# Side-chain replacements in a nanobody modeled against a bacterial transcriptional regulator

A tyrosine near the N terminus marks the binding site on this target, a bacterial transcriptional regulator. It lies where an extended tail enters a helical surface of hydrophobic residues and glutamates. All structures and binding effects described here are computed, and none has been tested experimentally.

Target sequence: MPTRDYKTSLYEELQDPEFAVAYLNAALEEGSQDVFLLHLRDVAEAWGGMGKLAGETHLAREALYRMLGENGNPQLSSLDKILQALGLRLAVSQGSSV

Starting nanobody: QVQLQESGGGLVQAGGSLRLSCKASGIILSINLATWYRQAPGKERELVALIISERGPKTVDSVKGRFTISRDNVQNTVYLEMNNLKPEDTAVYYCNAYSRSLSLSYWGQGTQVTVSS

This is the structural model for those sequences.
Amino acid sequence: MPTRDYKTSLYEELQDPEFAVAYLNAALEEGSQDVFLLHLRDVAEAWGGMGKLAGETHLAREALYRMLGENGNPQLSSLDKILQALGLRLAVSQGSSV
Amino acid sequence: QVQLQESGGGLVQAGGSLRLSCKASGIILSINLATWYRQAPGKERELVALIISERGPKTVDSVKGRFTISRDNVQNTVYLEMNNLKPEDTAVYYCNAYSRSLSLSYWGQGTQVTVSS
Repeated sequence: MPTRDYKTSLYEELQDPEFAVAYLNAALEEGSQDVFLLHLRDVAEAWGGMGKLAGETHLAREALYRMLGENGNPQLSSLDKILQALGLRLAVSQGSSV
Repeated sequence: QVQLQESGGGLVQAGGSLRLSCKASGIILSINLATWYRQAPGKERELVALIISERGPKTVDSVKGRFTISRDNVQNTVYLEMNNLKPEDTAVYYCNAYSRSLSLSYWGQGTQVTVSS
């Protein structure tokens, strides 16, 4: 069956909000901050790009790439702004680990 | 050439269980994201579950509590365990896998699941 370009295929899937939310929440379940931030960057790119997000959050595009990059560590307030601009919000649920 | 092969489908009565497998054949893949989709006749393909690691499984609400996605990194195999099956779960189930290192995604050919009432 077909082999497709990674980024093209992923961004098409991310157009479905249910996929995007599952994609972000799976990264949170995995527990790696770097994975979550990269997944959030993928969603931001798929949903209009970092320029649009920069305009909506009033953050510099450079700052967004740094915050959502490999060694990013955004303040909670910055993360909240980013999620709200994407129509998302943080929620707390009981963990599944023992 | 690398291919994903789904297996484990079949005919089962309502309330029954099936375990689907999705195994990569060929050269080793580093899979960072895998998904299961399903498509019933006349309907659009819909997401069922995805997983990014052994710890990051997610299922959609319509199958929550009944289906479980998991993976075996040693065997490069992704599983979908389906319990308490219902006639509305009847569909062709497809697996999809993403390899960041190869910059590619792969689709399987699909496996039929038929749930009789």

Both chains are numbered sequentially. Initially, the binder's CDR3 runs along the target's tail and meets Y6, CDR1 and the framework cover target F19, and CDR2 reaches target A22 to E30. Replacements are always in the binder, and each mutant is compared with the parent, the best design up to that point.

## 1. Position 98

The first mutant changes Y to V at position 98, in CDR3, where the tyrosine lies against target Y6, S9 and L10 and hydrogen-bonds to the last two. Computed binding goes down sharply, and no reliable complex emerges. Valine probably lacks both the reach and the polar tip for these contacts.

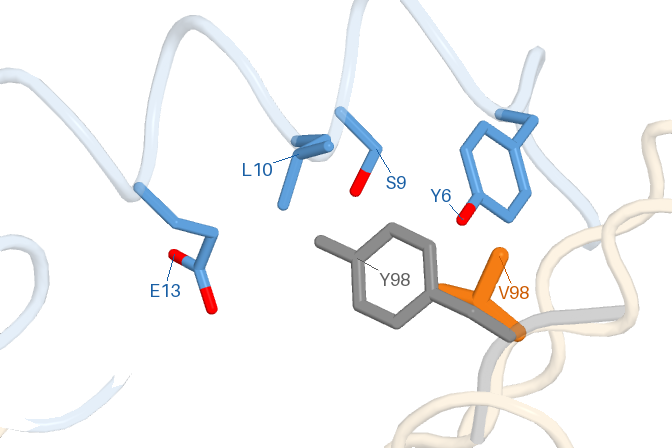
Y to V at position 98, overlaid near target Y6, S9, L10 and E13, with the old side chain gray, the new one orange and target residues blue. Only one of the repeated predictions is pictured each time, with dashes for its possible hydrogen bonds; the text counts only contacts that most of the models share.

## 2. Positions 52 and 56

CDR2 receives I to T at position 52 and G to D at position 56. I52 rests on target A26, A27, E30 and H39, while G56 grazes A26, E29 and E30. The pair is predicted to be severely damaging, leaving the binding mode uncertain. Lost hydrophobic surface or a new carboxylate beside two glutamates could be responsible.

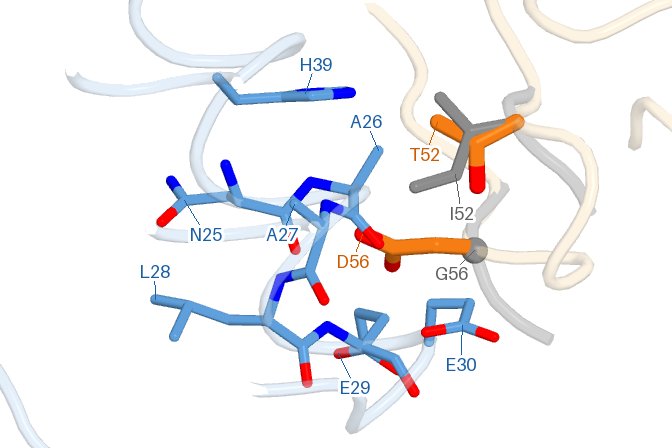
I to T at position 52 and G to D at position 56, overlaid near target A26, E29, E30 and H39.

## 3. Position 35

The replacement is T to L at position 35, a CDR1 residue touching target F19. Predicted affinity is higher, and this mutant becomes the parent. Leucine also contacts F19 and may cover the ring better, although binder L50 loses its own contact there and N32 packs less against target Y6.

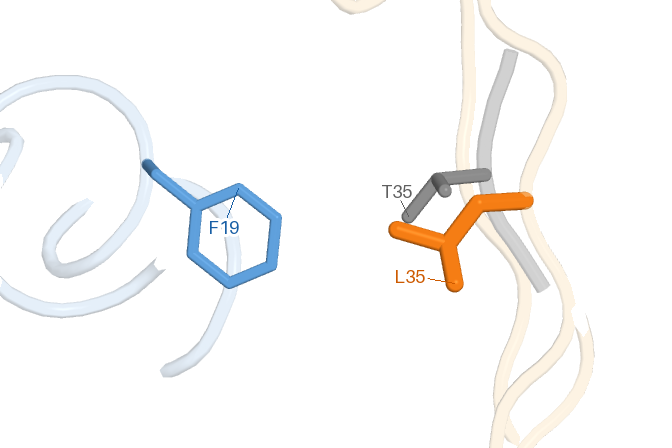
T to L at position 35, beside target F19.

## 4. Positions 35, 53, 98 and 105

This mutant combines L to Y at position 35, S to T at position 53, Y to F at position 98 and S to G at position 105. L35 touches target F19, Y98 engages Y6, S9 and L10, and the backbones of S53 and S105 bond to E30 and R4, respectively. It is predicted to bind far more weakly, with no dependable placement. Losing the Y98 hydroxyl is one of several plausible causes.

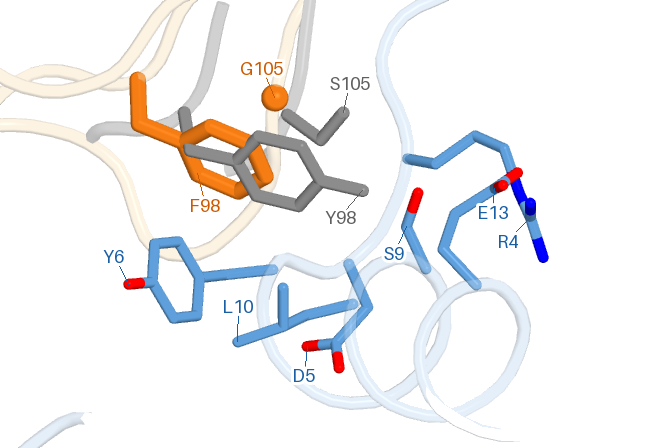
Y to F at position 98 and S to G at position 105, overlaid near target R4, Y6, S9 and L10.

## 5. Positions 55 and 103

R to D at position 55 accompanies S to Y at position 103. R55 only brushes target E30, and S103 shares a main-chain hydrogen bond with target Y6. Predicted affinity is much lower, and the complex is unresolved. Aspartate may be repelled by E30, or tyrosine may crowd the backbone pairing.

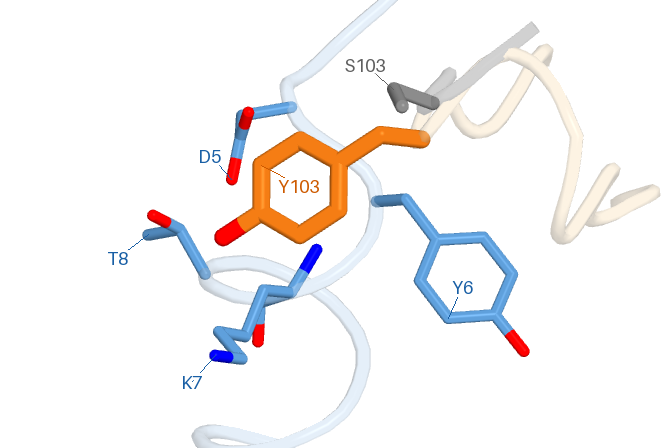
S to Y at position 103, overlaid near target D5, Y6 and K7.

## 6. Position 98

Y to V at position 98 recurs, now with L35 present, and the tyrosine still contacts target Y6, S9 and L10. Computed binding falls steeply, again without a credible arrangement. The leucine apparently cannot compensate for a short, nonpolar residue here.

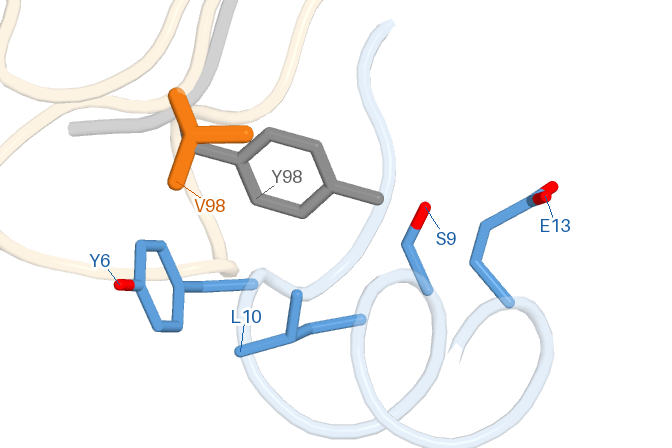
Y to V at position 98, overlaid near target Y6, S9, L10 and E13.

## 7. Positions 32 and 103

The replacements are N to D at position 32 and S to R at position 103. Both original residues hydrogen-bond to target Y6, S103 through its backbone. Together they are predicted to be highly damaging, and the binder's position becomes uncertain. Either could disturb the arrangement around Y6.

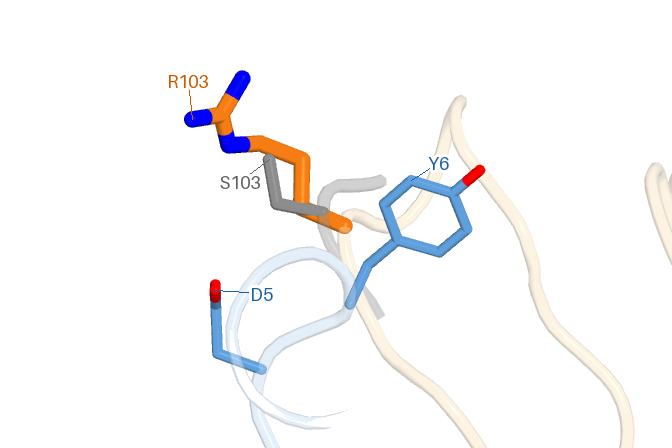
S to R at position 103, near target D5 and Y6.

## 8. Position 105

This mutant carries only S to A at position 105, whose main chain pairs with that of target R4. Predicted affinity is far lower, with no trustworthy complex. Alanine can form the same backbone bond, so that contact does not explain the loss. The hydroxyl may matter, since it bonds to target S9 in the starting design.

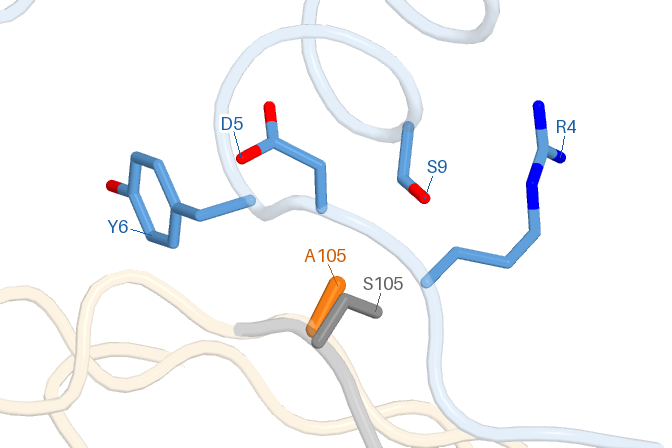
S to A at position 105, near target R4, D5, Y6 and S9.

## 9. Positions 33, 98, 100 and 103

Here L to Y at position 33 joins Y to W at position 98, R to A at position 100 and S to Y at position 103. L33 touches target Y23, the other three all contact target Y6, and R100 also reaches L38 and forms a salt bridge with D42. Computed binding goes down greatly, and no clear docking remains. Three larger side chains and a lost salt bridge offer several explanations.

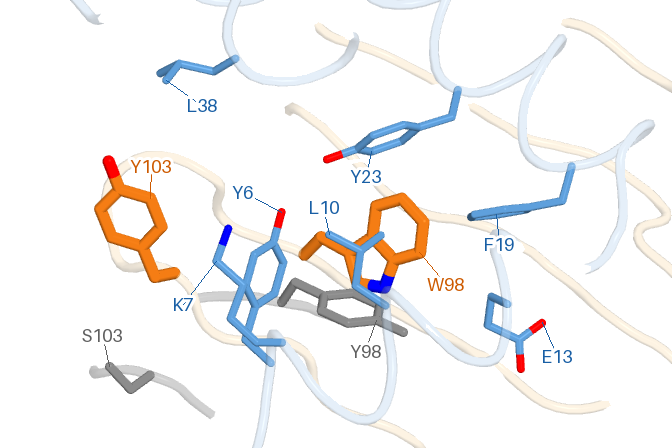
Y to W at position 98 and S to Y at position 103, near target Y6, L10, F19 and Y23.

## 10. Position 54

The replacement is E to F at position 54, a CDR2 residue without consistent target contact. The mutant is predicted to bind much more weakly and cannot be placed reliably. Contacts do not account for this, though an altered loop shape might.

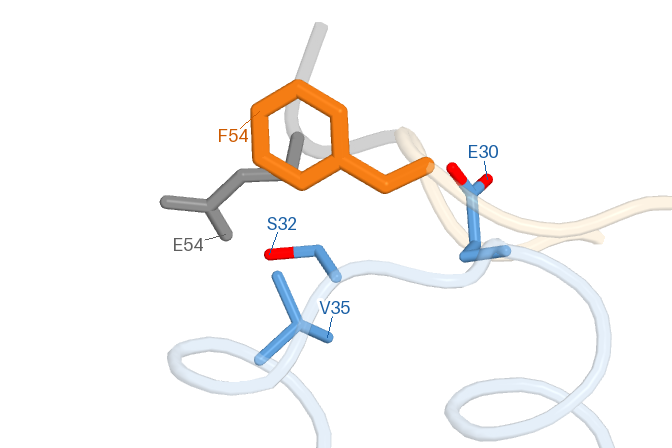
E to F at position 54, overlaid near target E30, S32 and V35.

## 11. Positions 33 and 100

L to R at position 33 is paired with R to P at position 100. L33 lies against target Y23, while R100 engages Y6, L38 and D42. The combination is predicted to be strongly damaging, with no well-defined complex. Arginine may put a charge in a hydrophobic patch, while proline removes a salt bridge and could distort CDR3.

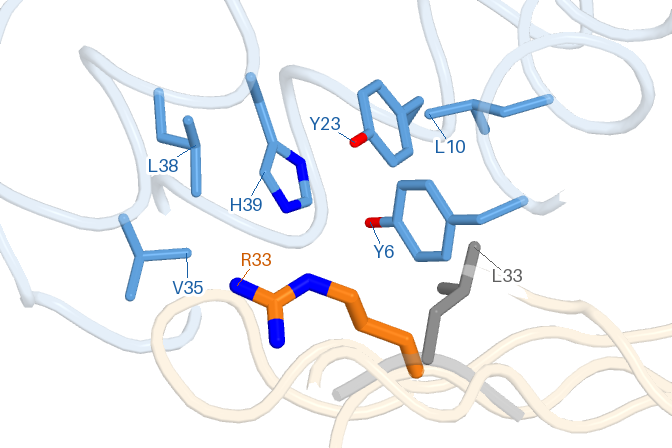
L to R at position 33, overlaid near target Y6, Y23, L38 and H39.

## 12. Positions 57 and 58

CDR2 takes P to A at position 57 and K to D at position 58. P57 has no lasting target contact, and K58 makes only glancing contact with target E29 in this parent. Computed binding goes up, and both replacements are carried forward.

D58 settles against target A22, N25 and A26 and hydrogen-bonds to N25, while A57 skims A26 and E29. Binder L50 gains contact with F19 and Y23, and R55 bonds to the E30 backbone, although R100 leaves L38. A shorter side chain and a less constrained backbone may together let CDR2 sit closer to the helix.

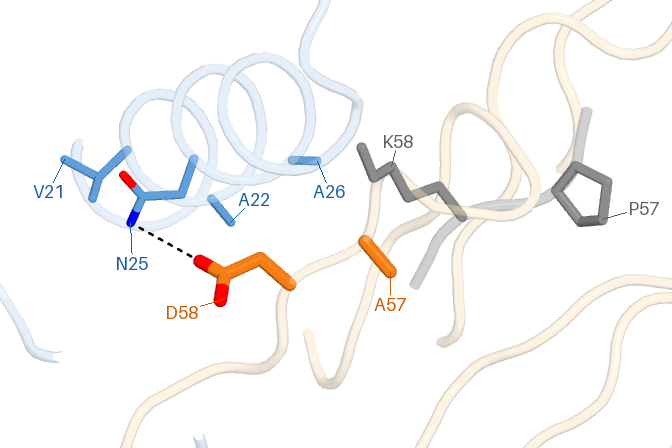
P to A at position 57 and K to D at position 58, with the earlier binder overlaid near target A22, N25 and A26.

## 13. Positions 35, 98, 103 and 104

This mutant has L to T at position 35, Y to K at position 98, S to D at position 103 and L to A at position 104. L35 touches target F19, Y98 engages Y6, S9 and L10, S103 pairs with the Y6 backbone, and L104 grazes R4 to Y6. The set is predicted to be advantageous and defines the new parent.

K98 keeps the packing and a hydrogen bond to S9, and adds a salt bridge with target E13. D103 bonds to the Y6 backbone but sits near the like charge of target D5, and A104 remains peripheral. T35 scarcely reaches F19, which binder L33 and Y37 now contact, and binder W107 loses a backbone bond to target P2. The salt bridge is a plausible source of the gain, but no mutant isolates it.

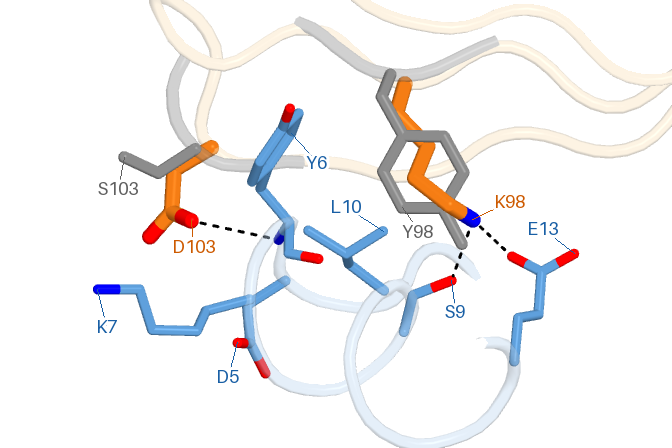
Y to K at position 98 and S to D at position 103, near target D5, Y6, S9, L10 and E13.

## 14. Positions 52, 53, 58 and 103

The replacements are I to T at position 52, S to N at position 53, D to T at position 58 and D to H at position 103. On the target, I52 covers A26, A27 and H39, S53 brushes E30, D58 contacts A22, N25 and A26, and D103 meets D5 and Y6. Predicted affinity is lower.

T52 gains a bond to E30 but loses A27 and H39, and N53 makes no stable contact. T58 trades the N25 bond for bonds to the A22 and A26 backbones, while H103 pairs with the Y6 main chain. The new polar contacts apparently fail to offset the lost packing.

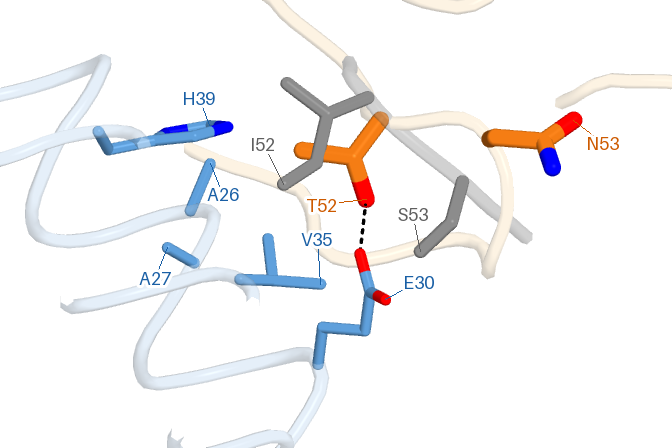
I to T at position 52 and S to N at position 53, near target A26, A27, E30 and H39.

## 15. Positions 50, 56, 103 and 106

L to I at position 50 comes with G to R at position 56, D to G at position 103 and Y to H at position 106. L50 rests on target F19, A22 and Y23, G56 skims A26, E29 and E30, D103 meets D5 and Y6, and Y106 has no regular contact. Computed binding drops markedly, leaving no convincing complex. Altered branching at position 50 or crowding at position 56 could unseat CDR2.

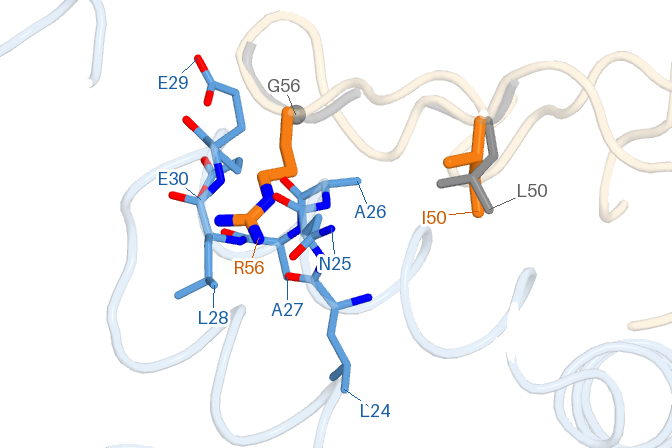
L to I at position 50 and G to R at position 56, overlaid near target A26, E29 and E30.

## 16. Positions 50, 52, 55 and 103

This mutant introduces L to F at position 50, I to Y at position 52, R to H at position 55 and D to R at position 103. L50 and I52 cover target F19, A22, Y23, A26, A27 and H39, R55 grazes E29 and E30, and D103 meets D5 and Y6. It is predicted to bind far more weakly.

The binder shifts, leaving F50 on A22 alone and Y52 along A22, N25, A26 and E29. H55 meets target S96, and R103 hardly reaches Y6. The two rings may be too large for the original fit.

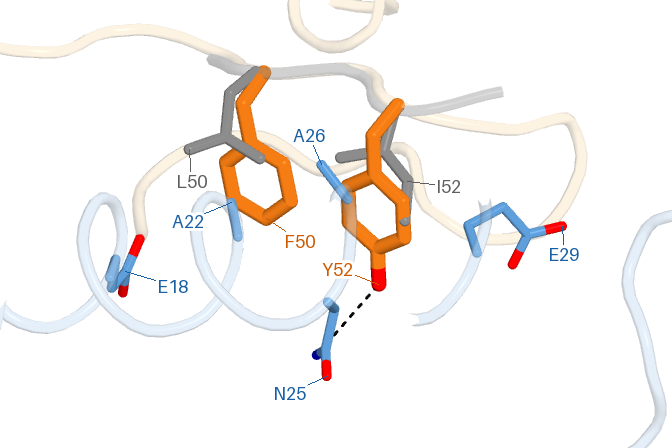
L to F at position 50 and I to Y at position 52, with the parent overlaid near target A22, N25, A26 and E29.

## 17. Positions 28, 32, 102 and 103

I to S at position 28 is combined with N to D at position 32, L to A at position 102 and D to G at position 103. I28 and L102 lack steady contacts, N32 touches target Y6, and D103 meets D5 and Y6. The set is predicted to be tolerated, with little change, and the parent is retained.

S28 and A102 stay clear of the target, D32 only brushes Y6, and G103 bonds to its backbone. The aspartate at position 103 therefore seems dispensable here.

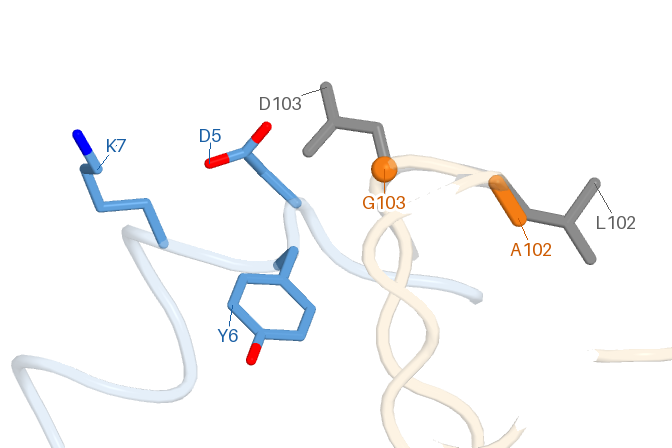
L to A at position 102 and D to G at position 103, near target D5, Y6 and K7.

## 18. Positions 50, 53, 56 and 98

The mutant carries L to F at position 50, S to H at position 53, G to N at position 56 and K to V at position 98. L50 covers target F19, A22 and Y23, S53 and G56 lie lightly against E30, and K98 engages Y6, S9, L10 and E13. Predicted affinity is much lower.

In a displaced complex, H53 and N56 gain contacts around A26 and E30, but F50 retains only F19 and V98 just grazes Y6. Valine is a likely contributor, given its earlier effects alone.

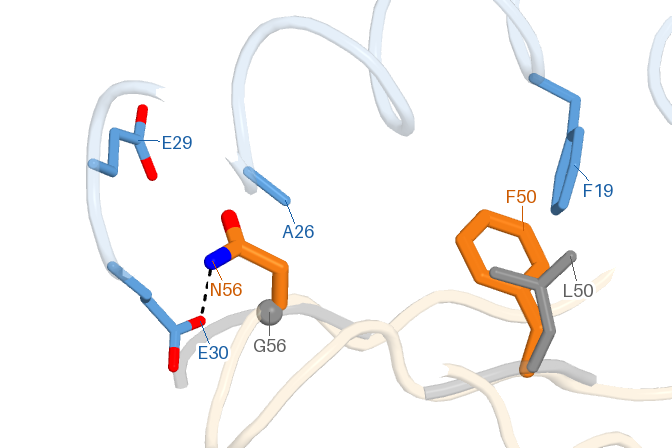
L to F at position 50 and G to N at position 56, with the parent overlaid near target F19, A26, E29 and E30.

## 19. Position 55

The replacement is R to L at position 55, where arginine lightly touches target E29 and E30. Computed binding is essentially unchanged, so the parent stays. Leucine makes the same marginal contacts, suggesting that positive charge contributes little here.

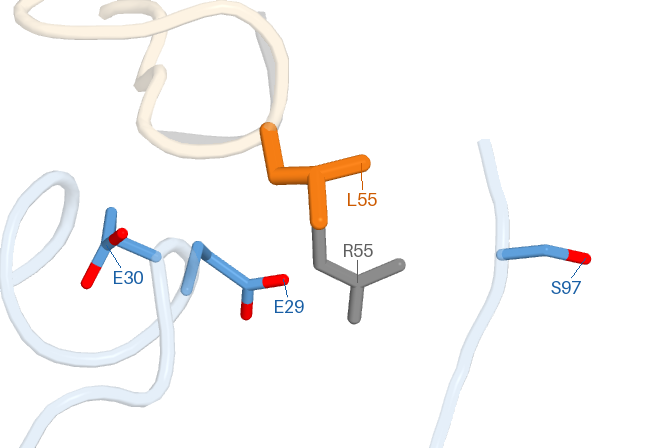
R to L at position 55, near target E29, E30 and S97.

## The resulting design and the target's preferences

The best design is mutant 13, which is predicted to bind far more tightly than the starting nanobody and has a confidently modeled interface. It differs from the start by A57, D58, K98, D103 and A104, with position 35 back at threonine.

Final nanobody: QVQLQESGGGLVQAGGSLRLSCKASGIILSINLATWYRQAPGKERELVALIISERGADTVDSVKGRFTISRDNVQNTVYLEMNNLKPEDTAVYYCNAKSRSLDASYWGQGTQVTVSS

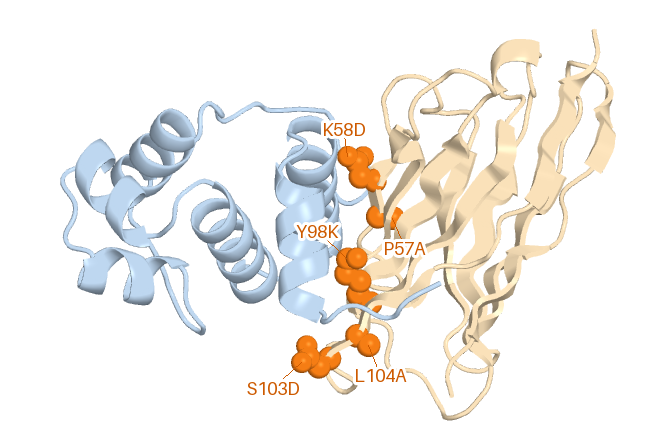
The final complex, with the target pale blue, the binder pale orange and side chains that differ from the start shown as orange spheres.

Around target Y6, the predictions favor a long, polar-tipped side chain at binder position 98. Tyrosine and lysine both reach Y6, S9 and L10, and lysine also pairs with E13. Binder N32 and R100 add contacts with Y6, while serine is preferred at position 105, where it bonds to R4 and S9. Position 103 appears to suit small residues that preserve a bond to the Y6 backbone.

Along the helices, the favored designs cover target F19, A22 and Y23 with binder L33, Y37, L47 and L50, and place I52 against A26, A27 and H39. Aspartate at position 58, introduced together with alanine at 57, supplies a short polar contact to target N25.

The clearest replacements to avoid are valine at position 98, alanine at 105 and phenylalanine at 54, each predicted to be severely damaging alone. Aromatic residues at 50 and 52, threonine at 52, bulky residues at 103 and departures from glycine at 56 also look unfavorable, although they appear only in combinations.